Researcher: What is the starting design, and how does it sit on its target?

Modeller: It is a 64-residue minibinder with three helices, modelled against an XRE family transcriptional regulator from Micrococcales. The structures and binding effects we discuss are all computed, not measured.

Researcher: Here is the target sequence: MATTVRHDQRPGLRAHEDSIRLPFSELVSQLRDILGVRVVAYIGGVKSARSVSTWAEGASKPSEADQQRLRDAFYAAALLRESYDATTVQSWFRGMNPALNDEAPAQVLREGDQMKAARDVITAAKSFAHIG

And here is the starting binder: MDEEKIKRIVKNIIEMYGPDDDYDEETKKKIYREYYKFLEKNLPHYPPETKEFAKKLMEYLKKI

This is the structural model for those sequences.
């Protein structure tokens, strides 16, 4: 058996696995590199970039609910990064989204019912990645 | 109904784009202009109902 052929991987599989398996500090650090500190702070329900820095450094962490919200954001962001550069992914999170009642995905994640918001945003992200 | 939604979106835009606390009026106007351009670029890709709403939002951003 000299050759292993890697057939197709499901779109977003690595993003999903990372959203579950990465240590929270590393997840926040990578999310900040994609979305920028302001969007991460907004989704995390804090006003200060300093809070995001302490999360990324492992010096603190928010509530379990806020951690999950950021993991859901990471799943969507990392999935989109498979097809789009970071600038485009950041713009997608900030922009009006017809699939989300014209609200921004970041707003939906911050303000919506947590399980529904995650499903809706991740579904919209999959649609945007596959159509685009 | 649309007015409340527009105001909520505009507040969220400022929160997402702005630095920590205090924004002067120049910073806010810059943010509004950037978002206006973002909507203008994406306008052809929106469904008809969303396009109509986006135009209302763009008019609001122009005025403030």
């Amino acid at each position: 058996m000299a050759t292993t052929v890697r057939h197709d991987q499901r779109p977003g599989l690595r993003a999903h696995e990372d959203s579950i398996r990465l240590p929270f500090s590393e997840l926040v650090s990578q999310l900040r590199d994609i979305l920028g500190v302001r969007v991460v702070a907004y989704i995390g329900g804090v006003k200060s970039a300093r809070s995001v820095s302490t999360w990324a450094e492992g010096a603190s962490k928010p509530s379990e609910a806020d951690q999950q919200r950021l993991r859901d954001a990471f799943y969507a962001a990392a999935l989109l990064r498979e097809s789009y550069d970071a600038t485009t992914v950041q713009s997608w999170f900030r922009g009006m989204n017809p699939a989300l009642n014209d609200e921004a995905p970041a707003q939906v994640l911050r303000e919506g019912d947590q399980m529904k918001a995650a499903r809706d945003v991740i579904t919209a992200a999959k649609s945007f990645a596959h159509i685009g | 109904m649309d007015e409340e939604k527009i105001k909520r979106i505009v507040k969220n835009i400022i929160e997402m784009y702005g630095p920590d606390d205090d924004y002067d009026e120049e910073t806010k106007k810059k943010i509004y202009r950037e978002y206006y351009k973002f909507l203008e670029k994406n306008l052809p890709h929106y469904p008809p109902e969303t396009k109509e709403f986006a135009k209302k939002l763009m008019e609001y951003l122009k005025k403030i």

Which parts meet?

Modeller: On the binder's first helix, Asn12, Glu15 and Met16 lie against the target's Tyr42, and Tyr17 meets its Arg94. Lys5, Arg8 and Glu15 form salt bridges. The other helices and the loop between them cover the target's Gly95, Met96 and Pro98, mostly with hydrophobic side chains. Each variant is compared with the parent sequence, the best design up to that point.

Researcher: Suppose Met16 to Val and Tyr35 to Phe were introduced into the binder. What would happen to its binding?

Modeller: It would probably weaken, and no reliable pose emerges. In the parent, Met16 reaches the target's Tyr42, Arg94 and Ala106, while Tyr35 hydrogen bonds to the backbone of its Met96. Valine is shorter and less suited to a helix, and phenylalanine lacks the hydroxyl, so either could be responsible.

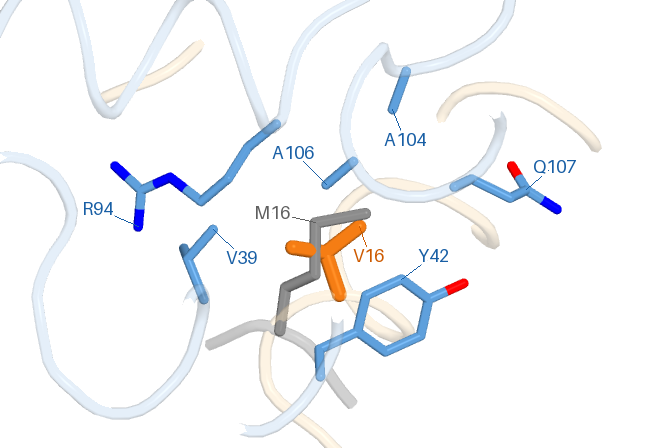
Met16 to Val near the target's Tyr42, Arg94 and Ala106, with the old side chain gray, the new one orange and target residues blue. Each close-up shows one of several predicted models, with close polar atoms joined by dashes; the description keeps to bonds found in a majority of the models.

Researcher: With Tyr17 to Arg and Tyr46 to Met, does the binder become less sticky toward the target?

Modeller: Yes, it is predicted to be less sticky, and its placement is uncertain. The mutations remove one ring that packs and hydrogen bonds with the target's Arg94, and another that rests on its Met96 and Pro98. Flexible replacements may cover those surfaces less well, but their effects cannot be separated.

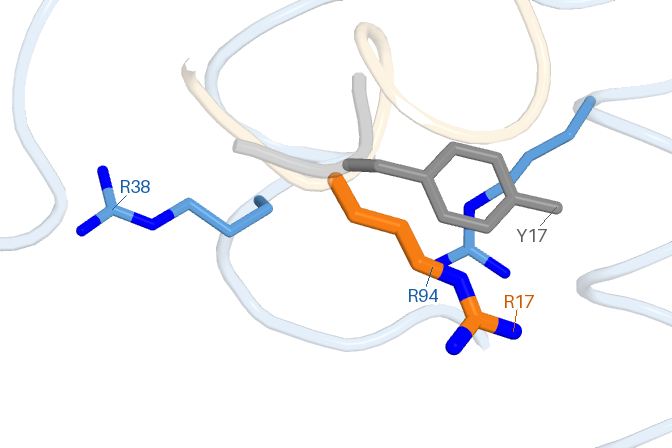
Tyr17 to Arg beside the target's Arg38 and Arg94.

Researcher: Would Ile9 to Phe with Tyr17 to Glu hurt the binder's grip?

Modeller: No, the predicted grip improves greatly, and this becomes the parent sequence. Ile9, in the first helix, only grazes the target's Asp102, whereas the larger Phe9 lies against its Met96 and Glu103. Glu17 still packs on the target's Arg94 and now pairs with its charge.

The binder's Thr50, Ala54 and Leu57 also close around Met96, although Tyr35 loses its hydrogen bond and Tyr46 leaves Pro98. Better burial of the methionine is a plausible explanation, but neither mutation is isolated.

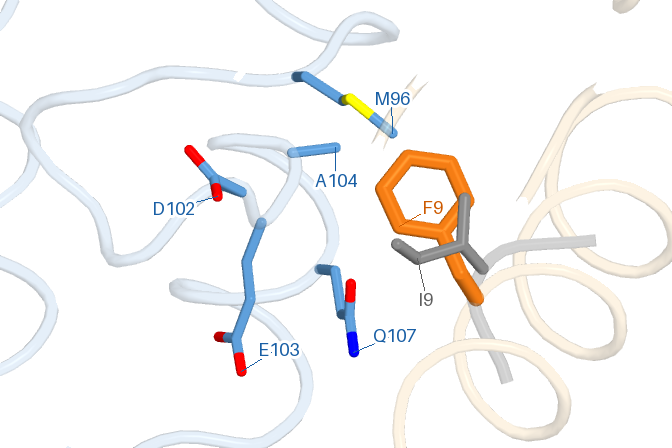
Ile9 to Phe near the target's Met96, Asp102 and Glu103.

Researcher: What would happen with Lys5 to His, Met16 to Val and Glu49 to Arg?

Modeller: Binding would likely weaken sharply, with no dependable pose. The parent's Lys5 bonds to the target's Asn101 backbone and pairs with its Asp102, which a shorter, mostly neutral histidine would struggle to do. Valine again shortens the side chain against the target's Tyr42 and Arg94, while Glu49 only skims Asp102. Both variants containing Val16 fare poorly, though both carry other mutations.

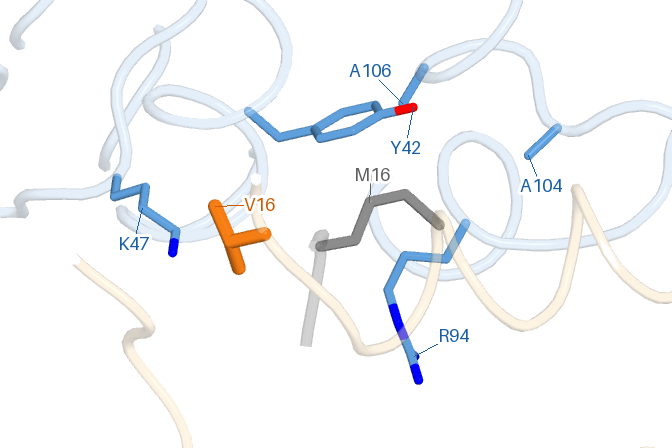
Met16 to Val, laid onto the parent's pose, near the target's Tyr42, Arg94 and Ala104.

Researcher: Does Thr50 to Ser make the binder less sticky?

Modeller: No, it is predicted to be much stickier, and the mutation is carried forward. In the third helix, Thr50 packs against the target's Met96, Pro98 and Asp102. Serine lacks the methyl group and packs only on Pro98, but keeps the hydrogen bond to Asp102.

Elsewhere, the binder's Tyr35 regains its bond to the Met96 backbone, Met16 reaches the target's Ala104, and Pro19 meets its Lys47. The binder's Asp20 loses its links to the target's Arg38 and Ala49, and Phe38 leaves Ser91. Perhaps the smaller side chain lets the whole interface settle differently.

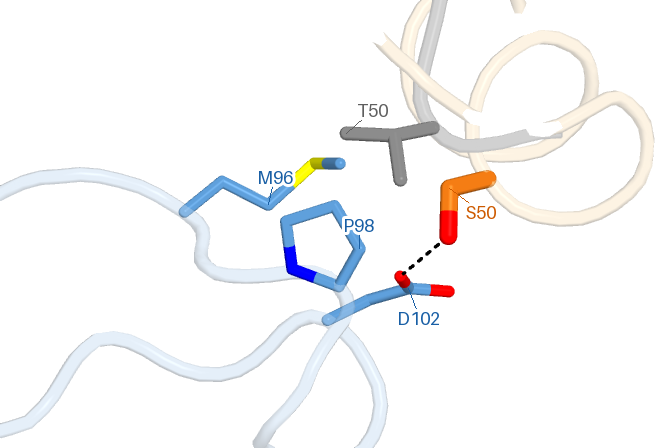
Thr50 to Ser beside the target's Met96, Pro98 and Asp102.

Researcher: Would Glu17 to Lys hurt the grip?

Modeller: No, predicted binding holds about steady, and the parent stays. Glu17 has a salt bridge to the target's Arg94 and a backbone hydrogen bond to its Arg38. Lysine loses both and puts a positive charge near Arg94. The contacts don't explain this tolerance, but it suggests the salt bridge is dispensable.

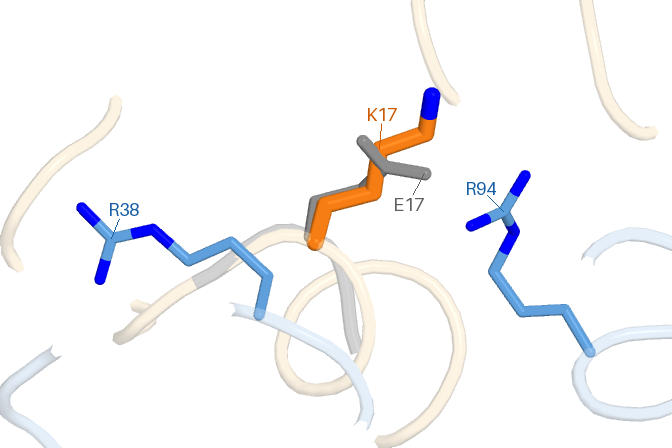
Glu17 to Lys near the target's Arg38 and Arg94.

Researcher: Suppose we introduce Glu15 to Phe, Glu17 to Leu and Ser50 to Gln. What happens?

Modeller: Binding would probably be far weaker, and the complex cannot be modelled with confidence. The binder gives up the charges that pair with the target's Arg110 and Arg94. Glutamine may also crowd the spot by the target's Pro98 and Asp102, which would fit serine outperforming threonine there. The bulky Phe15 could contribute too.

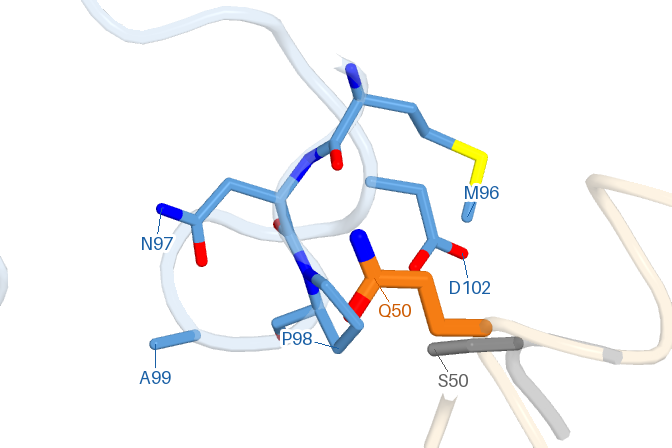
Ser50 to Gln, laid onto the parent's pose, near the target's Met96, Pro98 and Asp102.

Researcher: With Arg8 to Lys, is the binder less sticky?

Modeller: No, it is predicted to be about equally sticky, so Arg8 stays. In this parent the arginine only brushes the target's Gln107 and Glu111. Lysine forms a salt bridge with Glu111, and the binder's Tyr35 gains contact with the target's Arg94. Either positive side chain seems to serve.

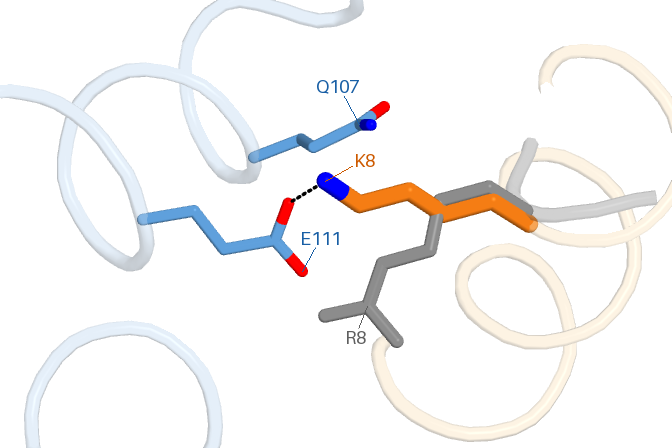
Arg8 to Lys beside the target's Gln107 and Glu111.

Researcher: Would Phe9 to Tyr with Leu39 to His hurt the grip?

Modeller: Yes, a large weakening is predicted, with no trustworthy pose. Phe9 and the second helix's Leu39 both press on the target's Met96. Each mutation brings polar atoms to that greasy contact, and burying them without hydrogen bond partners is usually costly. Either or both could be the cause.

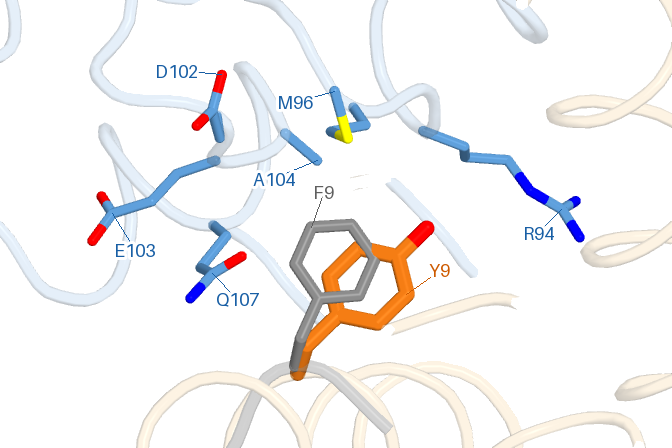
Phe9 to Tyr, laid onto the parent's pose, near the target's Met96 and Glu103.

Researcher: What would Glu17 to Gln and Leu39 to Lys do to binding?

Modeller: They would likely weaken it greatly. Gln17 rests on the target's Arg94 without a salt bridge, and Lys39 drops the leucine's contact with its Met96. Nearby packing shifts, with the binder's Pro19 leaving the target's Lys47. Since position 17 tolerates even a charge reversal, I suspect the lost leucine matters more.

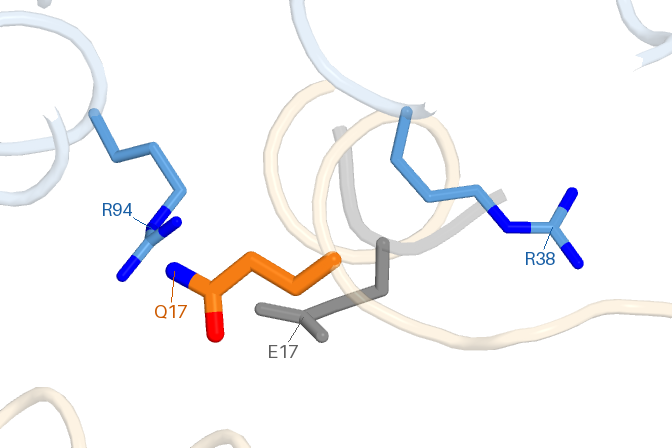
Glu17 to Gln near the target's Arg38 and Arg94.

Researcher: Is the binder less sticky with Glu17 to Trp and Phe53 to Lys?

Modeller: Yes, less sticky in the prediction. Trp17 trades the salt bridge for packing on the target's Arg94. In the third helix, Lys53 gains a salt bridge to the target's Asp102 but gives up the phenylalanine's contact with Met96. The binder's Lys5 and Asn12 also lose hydrogen bonds. A new charge pair may be poor compensation for uncovering the methionine, though the tryptophan could share the blame.

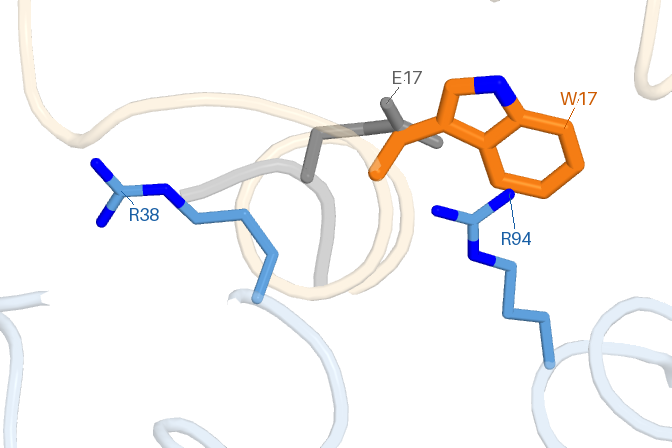
Glu17 to Trp near the target's Arg38 and Arg94.

Researcher: Would Glu15 to Leu, Phe38 to Tyr and Glu49 to Lys hurt the grip?

Modeller: No, the predicted grip improves, and all three enter the parent sequence. Leu15 loses the salt bridge to the target's Arg110 but stays against its Tyr42, a ring that may suit a hydrophobic neighbor. Tyr38 covers the target's Gly95 as phenylalanine does. Position 49 has no lasting contact either way, though lysine might suit the acidic target loop nearby. The contacts don't reveal which mutation helps.

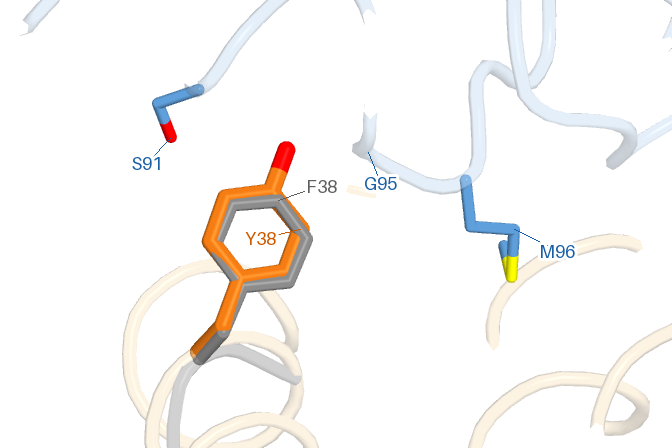
Phe38 to Tyr near the target's Ser91, Gly95 and Met96.

Researcher: Suppose Asp20 to Ser were introduced. What would happen?

Modeller: Probably little change in binding, and the parent stays. Position 20 is in the loop after the first helix, and in this pose neither side chain holds on to the target.

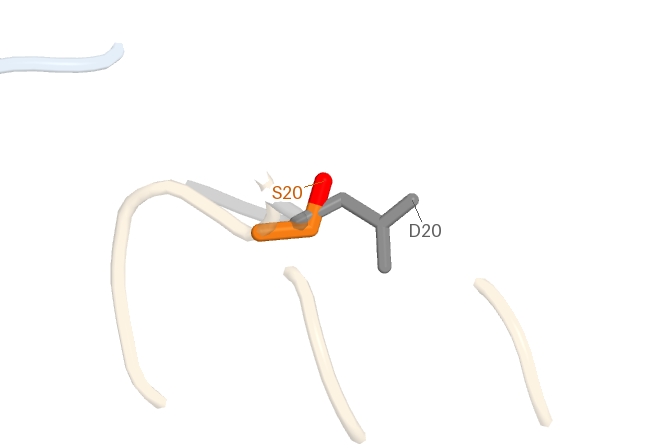
Asp20 to Ser, with no target residue close enough to draw.

Researcher: Does Asp20 to Ser with Arg33 to Lys make it less sticky?

Modeller: No, predicted stickiness is about the same, so neither is kept. Both positions lack stable target contacts, and lysine preserves the charge on the second helix.

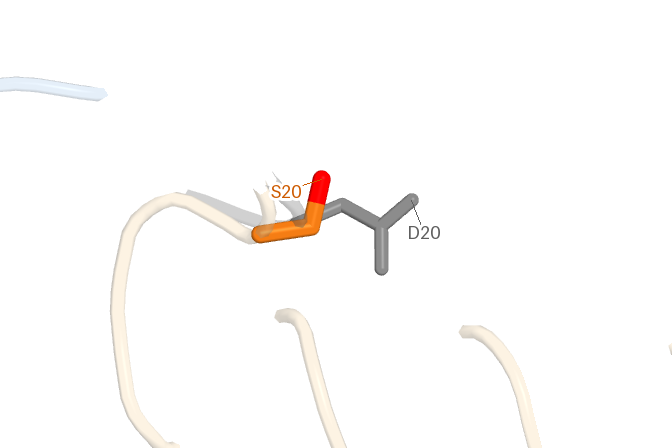
Asp20 to Ser, with no target residue in range.

Researcher: Would Glu34 to Lys hurt the grip?

Modeller: No, binding is expected to hold steady, and Glu34 stays. This second-helix position engages the target with neither charge, which probably explains the tolerance.

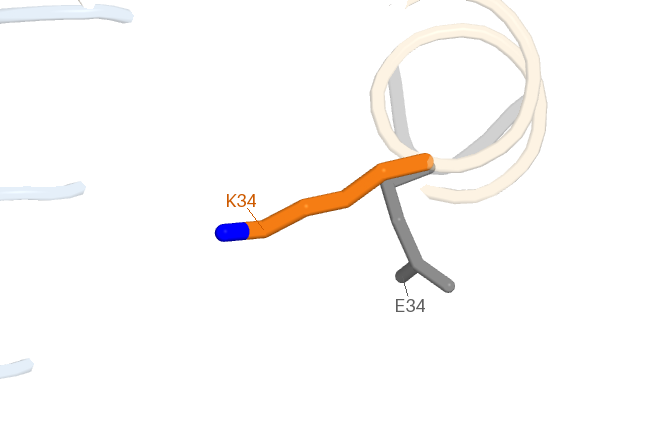
Glu34 to Lys, with no target residue near enough to show.

Researcher: What would happen with Asp20 to Ser, Asp24 to Thr and Ile31 to Ala?

Modeller: Binding would probably weaken, so the parent stays. Ser20 just grazes the target's Arg38 and Lys47, while positions 24 and 31 have no lasting target contact before or after. Ser20 is tolerated alone, which points toward the other mutations. Alanine may leave a gap between the binder's helices, or threonine may alter the loop, but the interface contacts cannot settle that.

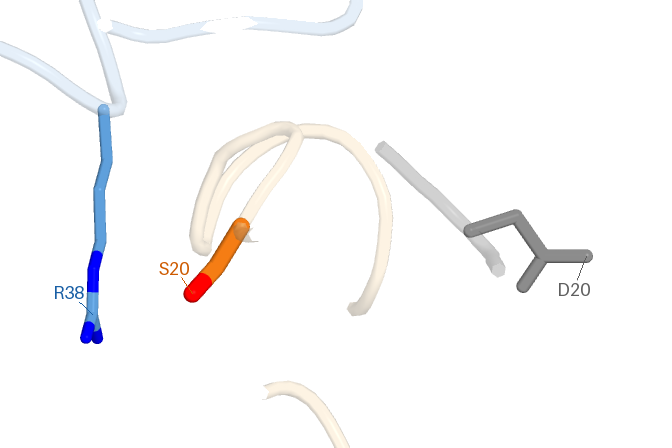
Asp20 to Ser near the target's Arg38, with the old binder laid onto the new pose.

Researcher: With Asp20 to Ser, Thr27 to Glu and Lys30 to Glu, is it less sticky?

Modeller: No, it is predicted to be about as sticky, and the parent is retained. The glutamates add negative charge early in the second helix, but none of these positions makes a stable contact with the target.

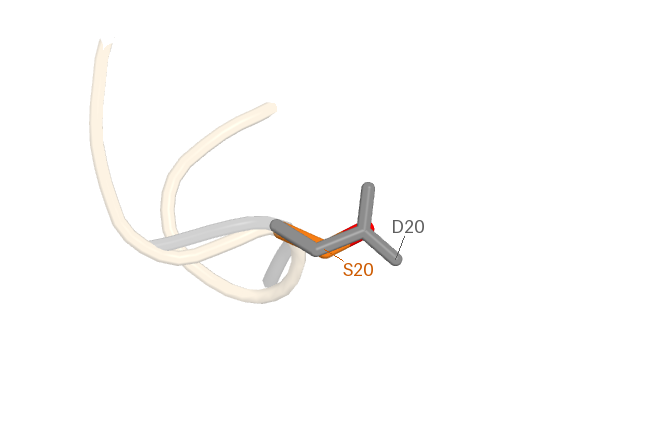
Asp20 to Ser, with no target residue close enough to appear.

Researcher: Would Met1 to Gly, Asp20 to Ser and Lys41 to Arg hurt the grip?

Modeller: No, predicted binding is about unchanged, and none is adopted. The chain's first residue, the loop position and the second helix's Lys41 all lie outside the interface, as do their replacements.

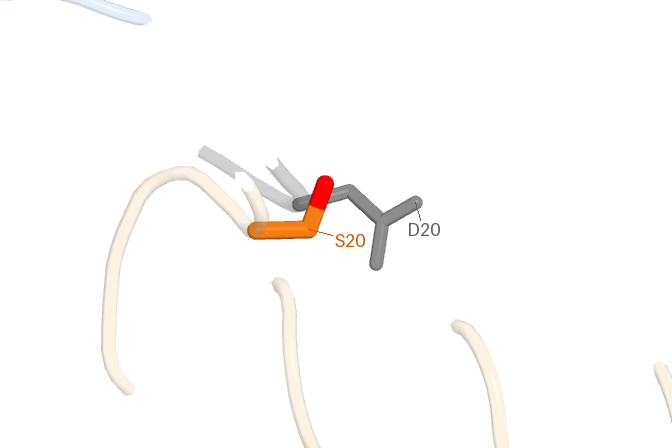
Asp20 to Ser, with no target residue within drawing range.

Researcher: Which design comes out best overall?

Modeller: The one carrying Ile9 to Phe, Glu15 to Leu, Tyr17 to Glu, Phe38 to Tyr, Glu49 to Lys and Thr50 to Ser. It is predicted to bind far better than the start, with a confidently modelled interface.

Its sequence is: MDEEKIKRFVKNIILMEGPDDDYDEETKKKIYREYYKYLEKNLPHYPPKSKEFAKKLMEYLKKI

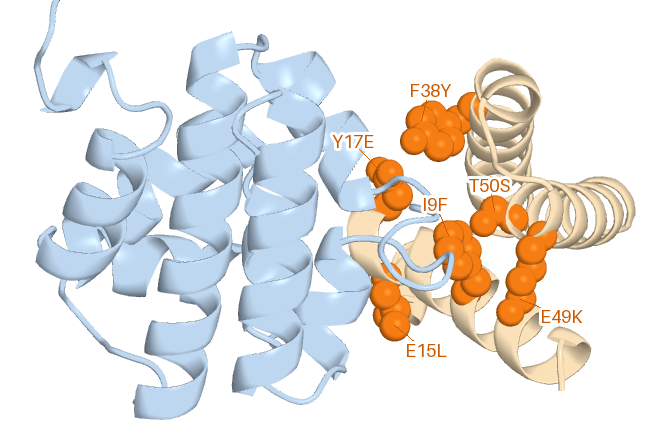
The whole final complex, with the target pale blue, the binder pale orange and side chains that differ from the start as orange spheres.

Researcher: So what does this target want from a binder?

Modeller: The predictions favor a hydrophobic enclosure for the target's Met96, built from the binder's Phe9, Leu39, Tyr46, Phe53 and Ala54, with Tyr35 bonding to the target backbone and Tyr38 over Gly95. Beside the target's Pro98, they favor a small hydroxyl side chain at binder position 50 that bonds to Asp102. That mutation, Thr50 to Ser, is the only gain isolated on its own.

At the target's Tyr42, the favored design packs Leu15 and Met16 and makes a hydrogen bond through Asn12. It keeps Lys5 by the target's Asn101 and a positive residue at position 8 by Glu111. Salt bridges look negotiable, since position 17 accepts either charge and recharging the second helix away from the interface changes little.

The predictions argue against polar or charged replacements around the target's Met96, bulk at binder position 50, shortening Met16, and possibly trimming Ile31, although those warnings come mostly from combined mutations.